User: The target is a bacterial uroporphyrinogen decarboxylase (URO-D) domain-containing protein.

Target sequence: MGFKTSLMISPEDTREFILPGHKLMAEISHDAGRPYLLHSCGQLELIMDDLIDDIGIDARHSFEDNIEDVVTAHKKYGHRVAHLGGIDMDFICRATESEIRERVRYTLGECMPSGGYCLGTGNSVANYIPLDNYLVMLDEGRKFSL

Starting binder: MSWFDRLFDRLERSDGDEVVEVPGLVFLVFRRRGQTIVFVHPVDEDDEEGRARFRALAERLRRLS

Predicted starting complex, target first:
């Protein structure tokens, strides 16, 4: 579950009003033999145990990297949930080639050993992302070795 | 076993690069030197130009040595 608002809903309100719907959808997905993936933005730290233990999410895809970076999240939760993406869109747009390659090596070096990580940007790629910069991210990722 | 465990299991058995499309996401799988790197690319379901652009990127990436 994820949403983007100017006002973040409290953990209690999220548990009361938002999570029951996700629990039902996760149950439906699991009954069908399919994963339940959460596309999220905002601060999920306070409810991550609920999402994993009660709802049963299988993966989290970050919308934004401005709250908690994917390396920190994967160190804390990666043994229980997969993480998808997490490379900030603004960073990819503005960074140099060497900065992109360094970020990719860092992220993969920290997240790959435990498994359950898929490299990518933190949100939907708009047509504005510089193609060459995105390719640099992919190129470094495919060349990476532990 | 979660879907991602099954996906990673399948990837370990496959010895080629793959593209796996699901609603809202495309996964690119690259295998090099006995390891597997998986990329994720979010895509709008109705953005055929975006999907085509990403497939072209994946093909370019496969041709790099």
């Amino acid at each position: 579950m994820g949403f983007k608002t100017s006002l973040m809903i409290s953990p209690e309100d999220t548990r009361e009003f938002i999570l029951p719907g996700h629990k039902l959808m996760a149950e439906i997905s699991h009954d069908a033999g399919r994963p339940y993936l959460l596309h999220s933005c905002g601060q999920l730290e306070l409810i991550m145990d609920d999402l994993i233990d009660d709802i049963g999410i299988d993966a989290r895809h970050s919308f934004e990297d401005n709250i908690e970076d994917v390396v920190t999240a994967h160190k804390k939760y990666g043994h229980r949930v997969a993480h998808l993406g997490g490379i900030d869109m603004d960073f990819i747009c503005r960074a140099t080639e060497s900065e992109i390659r360094e970020r990719v090596r860092y992220t993969l070096g920290e997240c790959m050993p435990s498994g359950g990580y898929c490299l990518g940007t933190g949100n939907s790629v708009a047509n504005y992302i510089p193609l060459d910069n995105y390719l640099v991210m992919l190129d470094e990722g495919r060349k990476f070795s532990l | 076993m979660s879907w991602f465990d099954r996906l990673f299991d399948r990837l370990e058995r496959s010895d080629g690069d793959e593209v796996v499309e699901v609603p809202g996401l495309v996964f690119l799988v690259f295998r090099r030197r006995g390891q597997t790197i998986v990329f994720v690319h979010p895509v709008d379901e109705d953005d055929e130009e975006g999907r085509a652009r990403f497939r072209a990127l994946a093909e370019r990436l496969r041709r790099l040595s």

Expert: All structures and binding effects here are computational predictions, with no experimental measurements behind them.

User: The binder's Arg53, in its second helix, only grazes target Asn127. What does R53Y do to binding?

Expert: It enhances predicted binding, so this mutant becomes the parent sequence. Tyr53 packs against target Ala126, Asn127, Ile129, Leu131 and Tyr134 and hydrogen-bonds to the Ile129 backbone. Its ring probably suits this largely nonpolar patch.

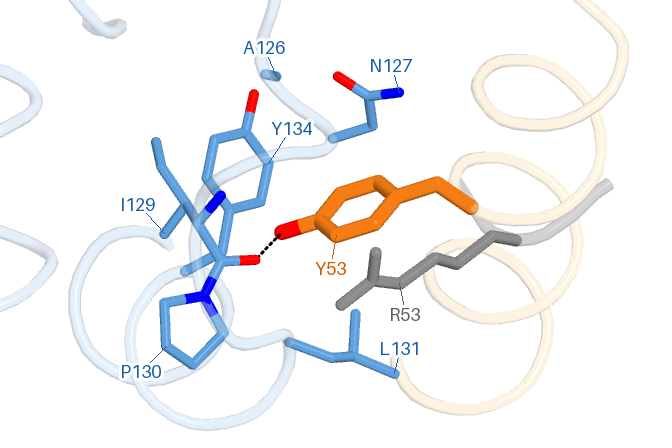
R53Y near target Ile129, Leu131 and Tyr134, with the old side chain gray, the new one orange and the target blue. In every panel, a dashed line is a polar contact in that particular model; the text counts only contacts that most of the models share.

User: Binder Phe27, in the second strand, rests on target Leu84 and Cys118. Is binding better after F27M?

Expert: No, it's predicted to be worse. Methionine only brushes Cys118, suggesting that a broad ring covers this hydrophobic spot better than a flexible chain.

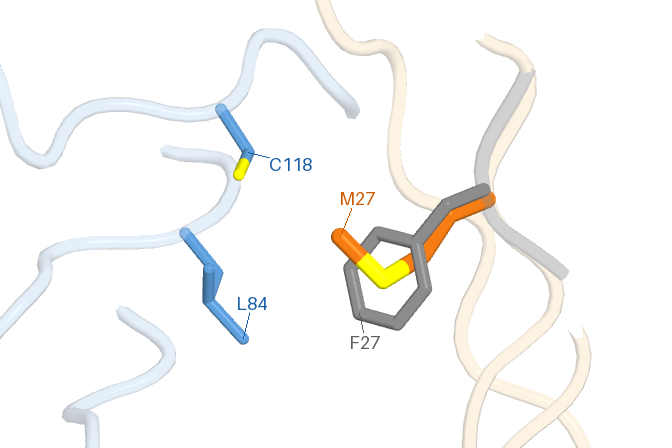
F27M beside target Leu84 and Cys118.

User: Y53S/L64D replaces the binder's new tyrosine and its Leu64, which lightly touches target Leu135, Asp139 and Arg142. The consequence?

Expert: Decline, as modelled. Ser53 makes no lasting contact, and Asp64 just grazes Arg142. Lost ring packing or repulsion from target Asp139 could be responsible.

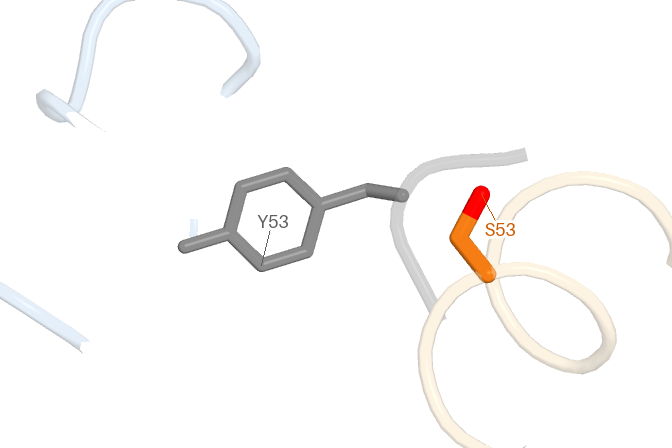
Y53S, with the old binder laid onto the new pose and no target residue close enough to draw.

User: Binder Asp47 grazes target Asn127, while binder Arg60 forms a salt bridge with target Asp132 and packs on Leu135. Explain the effect of D47N/R60E.

Expert: It impairs computed binding. Asn47 has no steady contact, and Glu60 keeps Leu135 but loses the salt bridge. That loss is a plausible cause, though neither edit is tried alone.

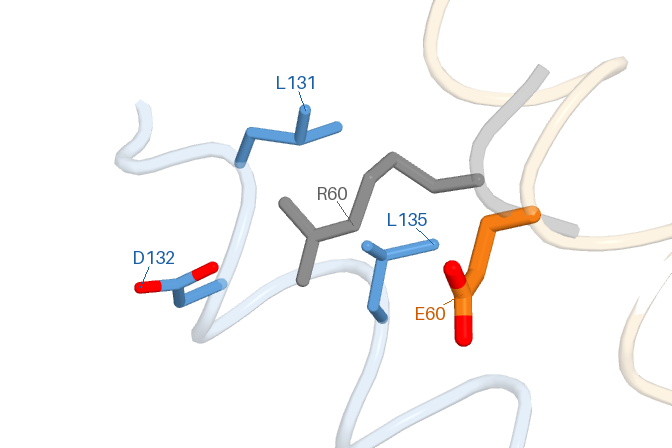
R60E near target Leu131, Asp132 and Leu135.

User: Binder Leu61, in the second helix, is barely in reach of target Leu135. Does L61I bind better?

Expert: No, the prediction is worse, although Ile61 packs on target Leu135 and Leu138. The contacts don't explain this; branching close to the backbone may suit the helix less well.

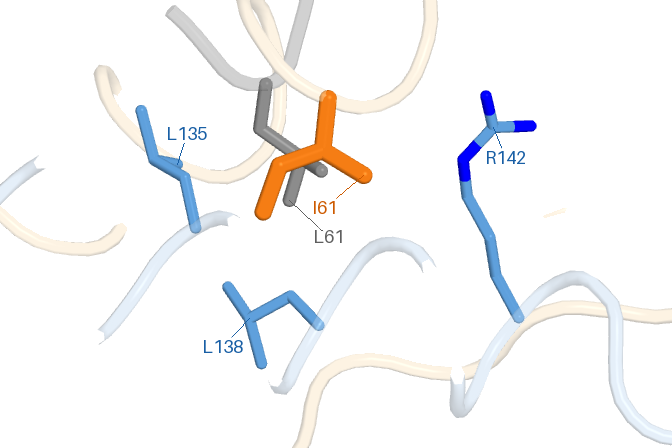
L61I near target Leu135, Leu138 and Arg142.

User: D47S/R60M again replaces the binder residues touching target Asn127, Asp132 and Leu135. How would you sum it up?

Expert: A steep predicted decline, with no reliable bound arrangement to inspect. Methionine cannot form the Asp132 salt bridge either, but Ser47 may share the blame.

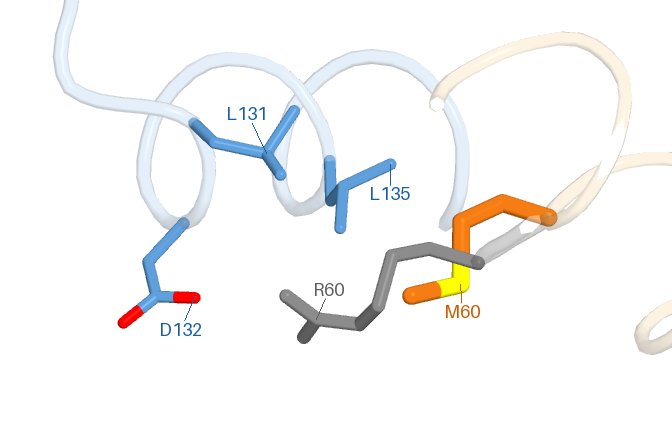
R60M near target Leu131, Asp132 and Leu135.

User: Binder Phe39, in the third strand, lies against target Leu119, Leu138 and Gly141. What does F39Y do?

Expert: It severely impairs predicted binding, and the binder cannot be placed with confidence. The added hydroxyl may be hard to accommodate in this snug, hydrophobic site.

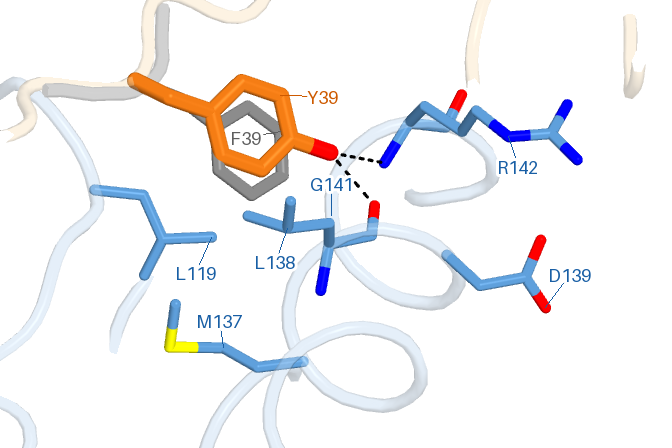
F39Y among target Leu119, Leu138 and Gly141.

User: Binder Ala58, in the second helix, has no stable target contact. Is binding better after A58V?

Expert: Better, yes, by prediction, and this becomes the parent sequence. Val58 makes no stable contact either, though binder Tyr53 now reaches target Val125. The effect may be indirect, through packing within the binder.

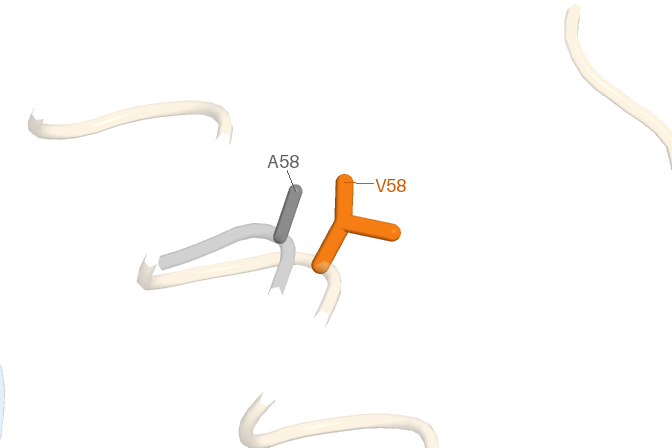
A58V, with no target residue near enough to draw.

User: Binder Gln35, in the third strand, packs on target Met112, Ser145 and Leu146 and hydrogen-bonds to the Leu146 backbone. Your verdict on Q35Y?

Expert: A predicted decline. Tyr35 keeps Met112 and Ser145 but bonds to the target's Phe144 backbone instead, and binder Phe39 slips off target Gly141 and Arg142. The bulkier ring may displace the strand.

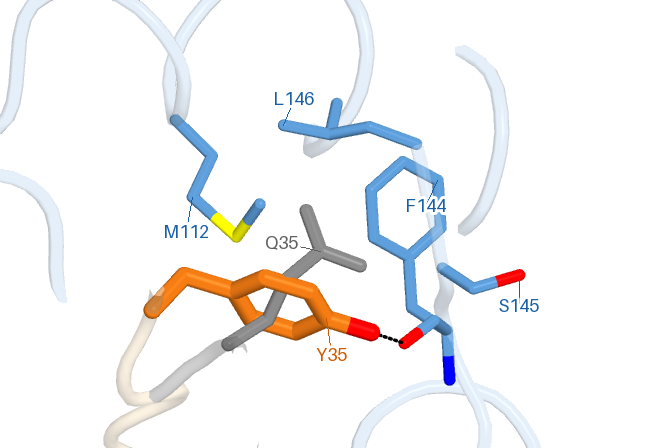
Q35Y near target Met112, Phe144, Ser145 and Leu146.

User: Binder Trp3, in the first helix, packs on target Pro35 and bonds through its backbone to Asp58. Binder Tyr53 covers target Val125, Ala126, Leu131 and Tyr134 and bonds to Ile129. Explain what W3R/Y53R does.

Expert: It enhances modelled binding and becomes the parent sequence. Arg3 packs on target His30 and Pro35 and forms a salt bridge with Asp58, while Arg53 has no steady contact. The charge pair probably outweighs the lost tyrosine packing, though the edits aren't separated.

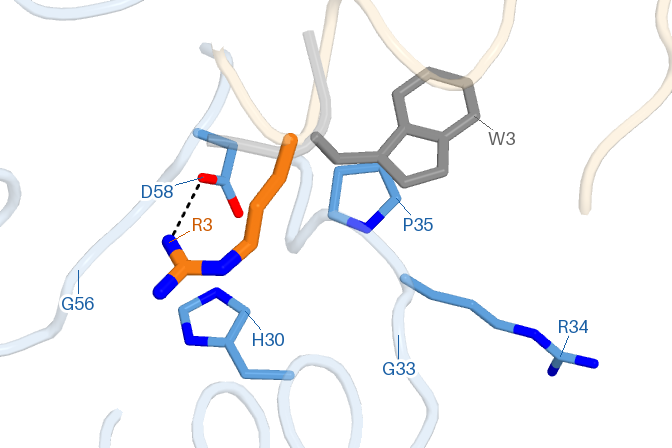
W3R near target His30, Pro35 and Asp58.

User: Binder Phe4 nestles among target Leu37, Ala59, Ala82, Leu84 and Cys118, and binder Phe39 meets target Leu119, Leu138, Gly141 and Arg142. Is F4V/F39Y better?

Expert: No, it's predicted to be far worse. Val4 reaches only target Asp58 and Ala82. Tyr39 hydrogen-bonds to target Tyr134 but leaves Gly141 and Arg142. Both hydrophobic sites probably suffer.

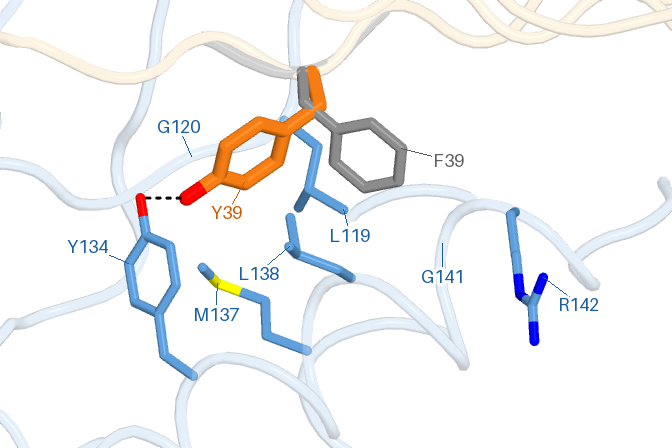
F39Y near target Leu119, Tyr134 and Leu138.

User: Binder His41, in the third strand, packs on target Val125 and Tyr134, hydrogen-bonding to the latter. A verdict on H41V?

Expert: Decline, computationally. Valine only skims both residues, and is probably too short to replace the ring's packing. Its side chain also cannot hydrogen-bond.

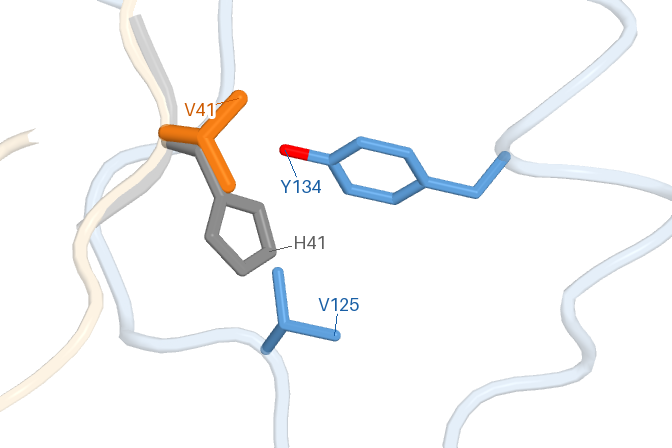
H41V beside target Val125 and Tyr134.

User: F4V/L64Y changes binder Phe4, in its hydrophobic pocket, and binder Leu64, which packs on target Asp139 and bonds through its backbone to Arg142. What happens?

Expert: Predicted binding weakens. Val4 again loses most of the pocket, and Tyr64 keeps Asp139 but drops the Arg142 bond. Either loss could matter.

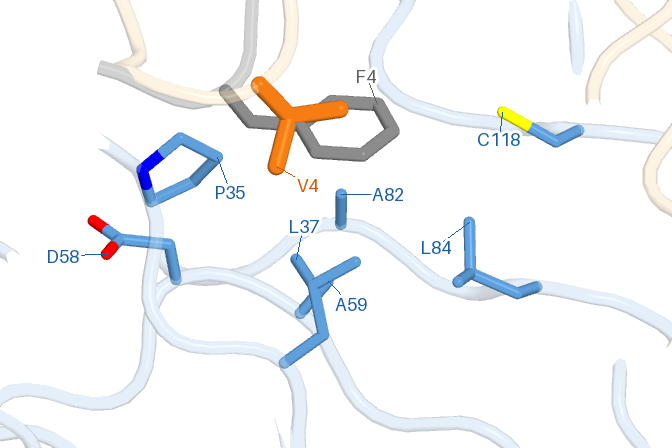
F4V near target Leu37, Ala59, Ala82, Leu84 and Cys118.

User: Binder Ile37, in the third strand, sits against target Met112, Gly141 and Phe144. Is binding better with I37Y?

Expert: No, it's computed to be worse. Tyr37 bonds to the Phe144 backbone but leaves Gly141, and binder Gln35 loses its hydrogen bonds to target Phe144 and Leu146. The ring seems to crowd out its neighbour.

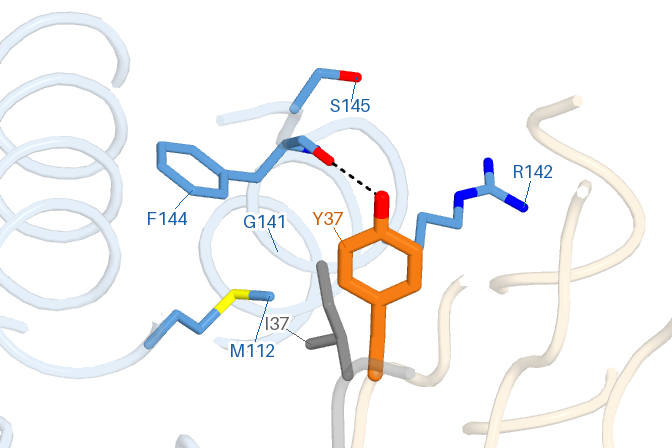
I37Y near target Met112, Gly141 and Phe144.

User: Binder Pro42 ends the third strand against target His61, Asn123 and Ser124. What is the consequence of P42F?

Expert: Essentially none is predicted, and the parent sequence stays. Phe42 trades target Asn123 for His39, while binder Phe27 loses target Leu84. Gains and losses may cancel.

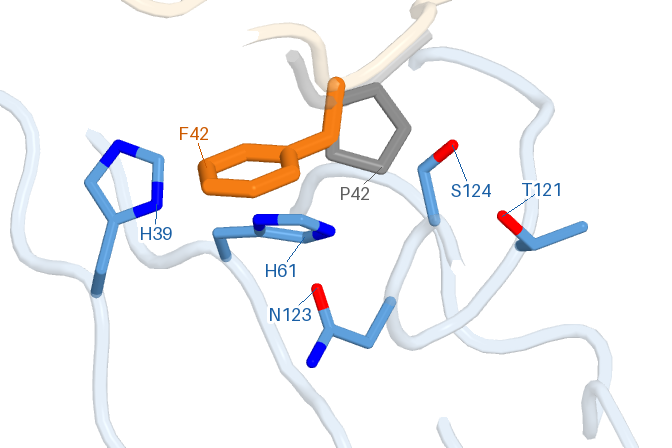
P42F near target His39, His61 and Ser124.

User: What does L64I do to binding, given binder Leu64's contacts with target Asp139 and Arg142?

Expert: It leaves predicted binding about unchanged and isn't kept. Ile64 loses the Asp139 packing but retains the backbone bond to Arg142, which may matter more.

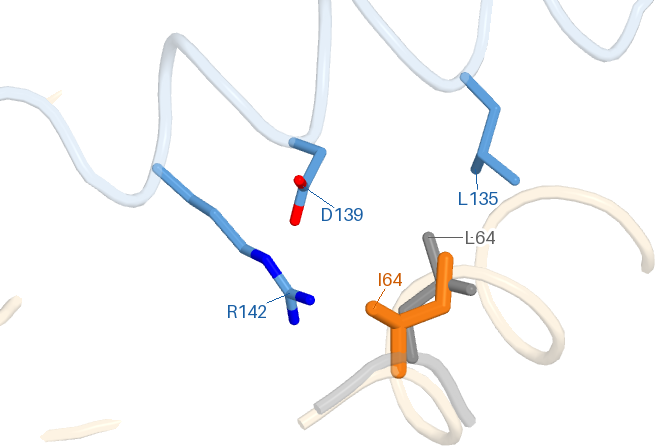
L64I near target Leu135, Asp139 and Arg142.

User: Binder Arg3 pairs with target Asp58, and binder Leu61 now contacts target Leu135, Leu138, Asp139 and Arg142. Is R3F/L61V better?

Expert: No, far worse in the prediction. Phe3 keeps only target Pro35, and Val61 only Leu138. Losing the salt bridge and shortening the helix's hydrophobic contact may both contribute.

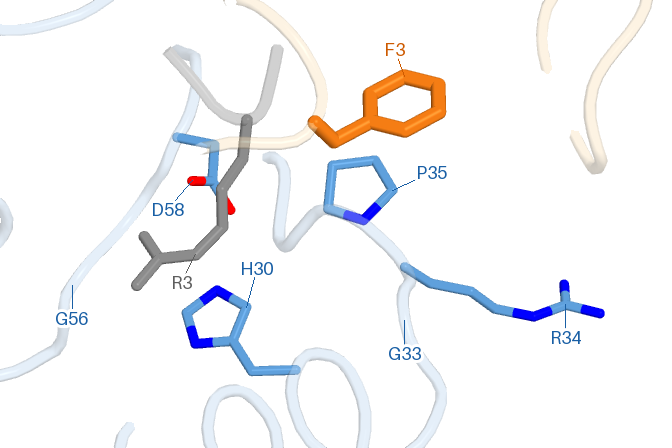
R3F near target His30, Pro35 and Asp58.

User: R3L alone replaces the binder arginine lying against target His30, Pro35 and Asp58. In a word?

Expert: Decline, as predicted binding goes. Leu3 packs on target His30, Gly33, Arg34 and Pro35 but loses Asp58, suggesting that nonpolar packing cannot replace the salt bridge.

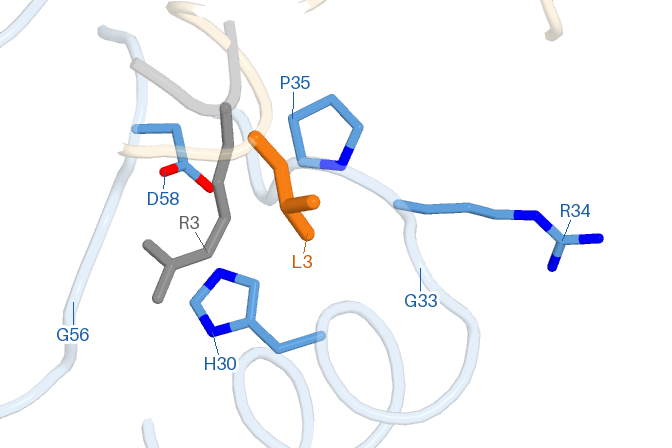
R3L near target His30, Arg34, Pro35 and Asp58.

User: G24S/L61M changes binder Gly24, a loop residue without steady target contact, and binder Leu61, which spans target Leu135, Leu138, Asp139 and Arg142. Explain the effect.

Expert: Modelled binding is about the same, so the parent sequence stays. Ser24 gains no steady contact, and Met61 packs on Leu138 and Arg142. A long hydrophobic chain without early branching seems acceptable here.

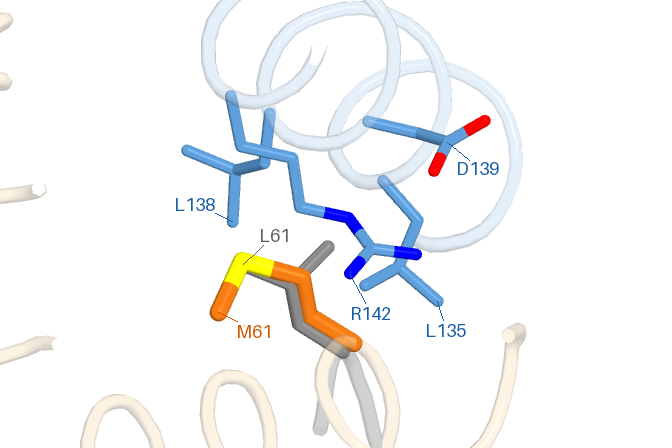
L61M near target Leu135, Leu138 and Arg142.

User: Which design is best overall, and what does this target want?

Expert: The best carries W3R/A58V, with position 53 back to arginine. It is predicted to bind far better than the start, with a confidently modelled interface.

Final binder: MSRFDRLFDRLERSDGDEVVEVPGLVFLVFRRRGQTIVFVHPVDEDDEEGRARFRALVERLRRLS

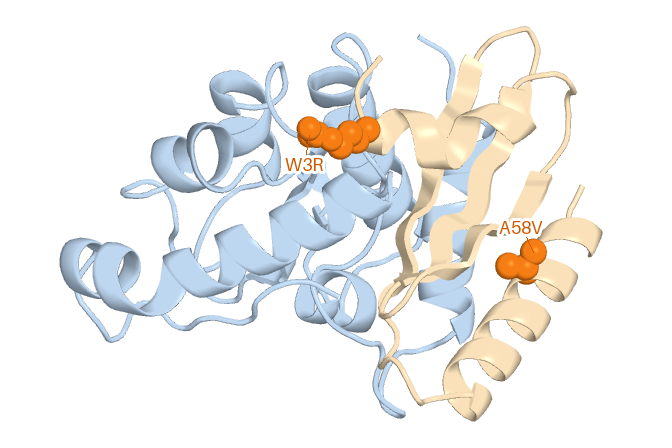
The final complex, with the target pale blue, the binder pale orange and side chains that differ from the start as orange spheres.

The predictions favor a binder strand that pairs with the backbone of target Leu119 through Val38 and Val40. Along that strand they favor Gln35 for backbone hydrogen bonds, compact Ile37 against target Met112, Phe39 against target Leu119 and Leu138, and His41 bonding to target Tyr134. Binder Phe4 and Phe27 cover the hydrophobic patch around target Leu84 and Cys118.

Positive charges at binder positions 3 and 60 suit target Asp58 and Asp132, though the evidence for position 60 comes only from paired edits. Leucine, or perhaps methionine, suits binder position 61, and valine at 58 seems to help indirectly. Tyrosine at 53 helps on its own but is dispensable alongside Arg3, while positions 42 and 64 allow some variation.

The predictions argue against tyrosine at binder positions 35, 37 or 39, replacing the rings at 4, 27 or 41 with slimmer side chains, isoleucine or valine at 61, and giving up either salt bridge.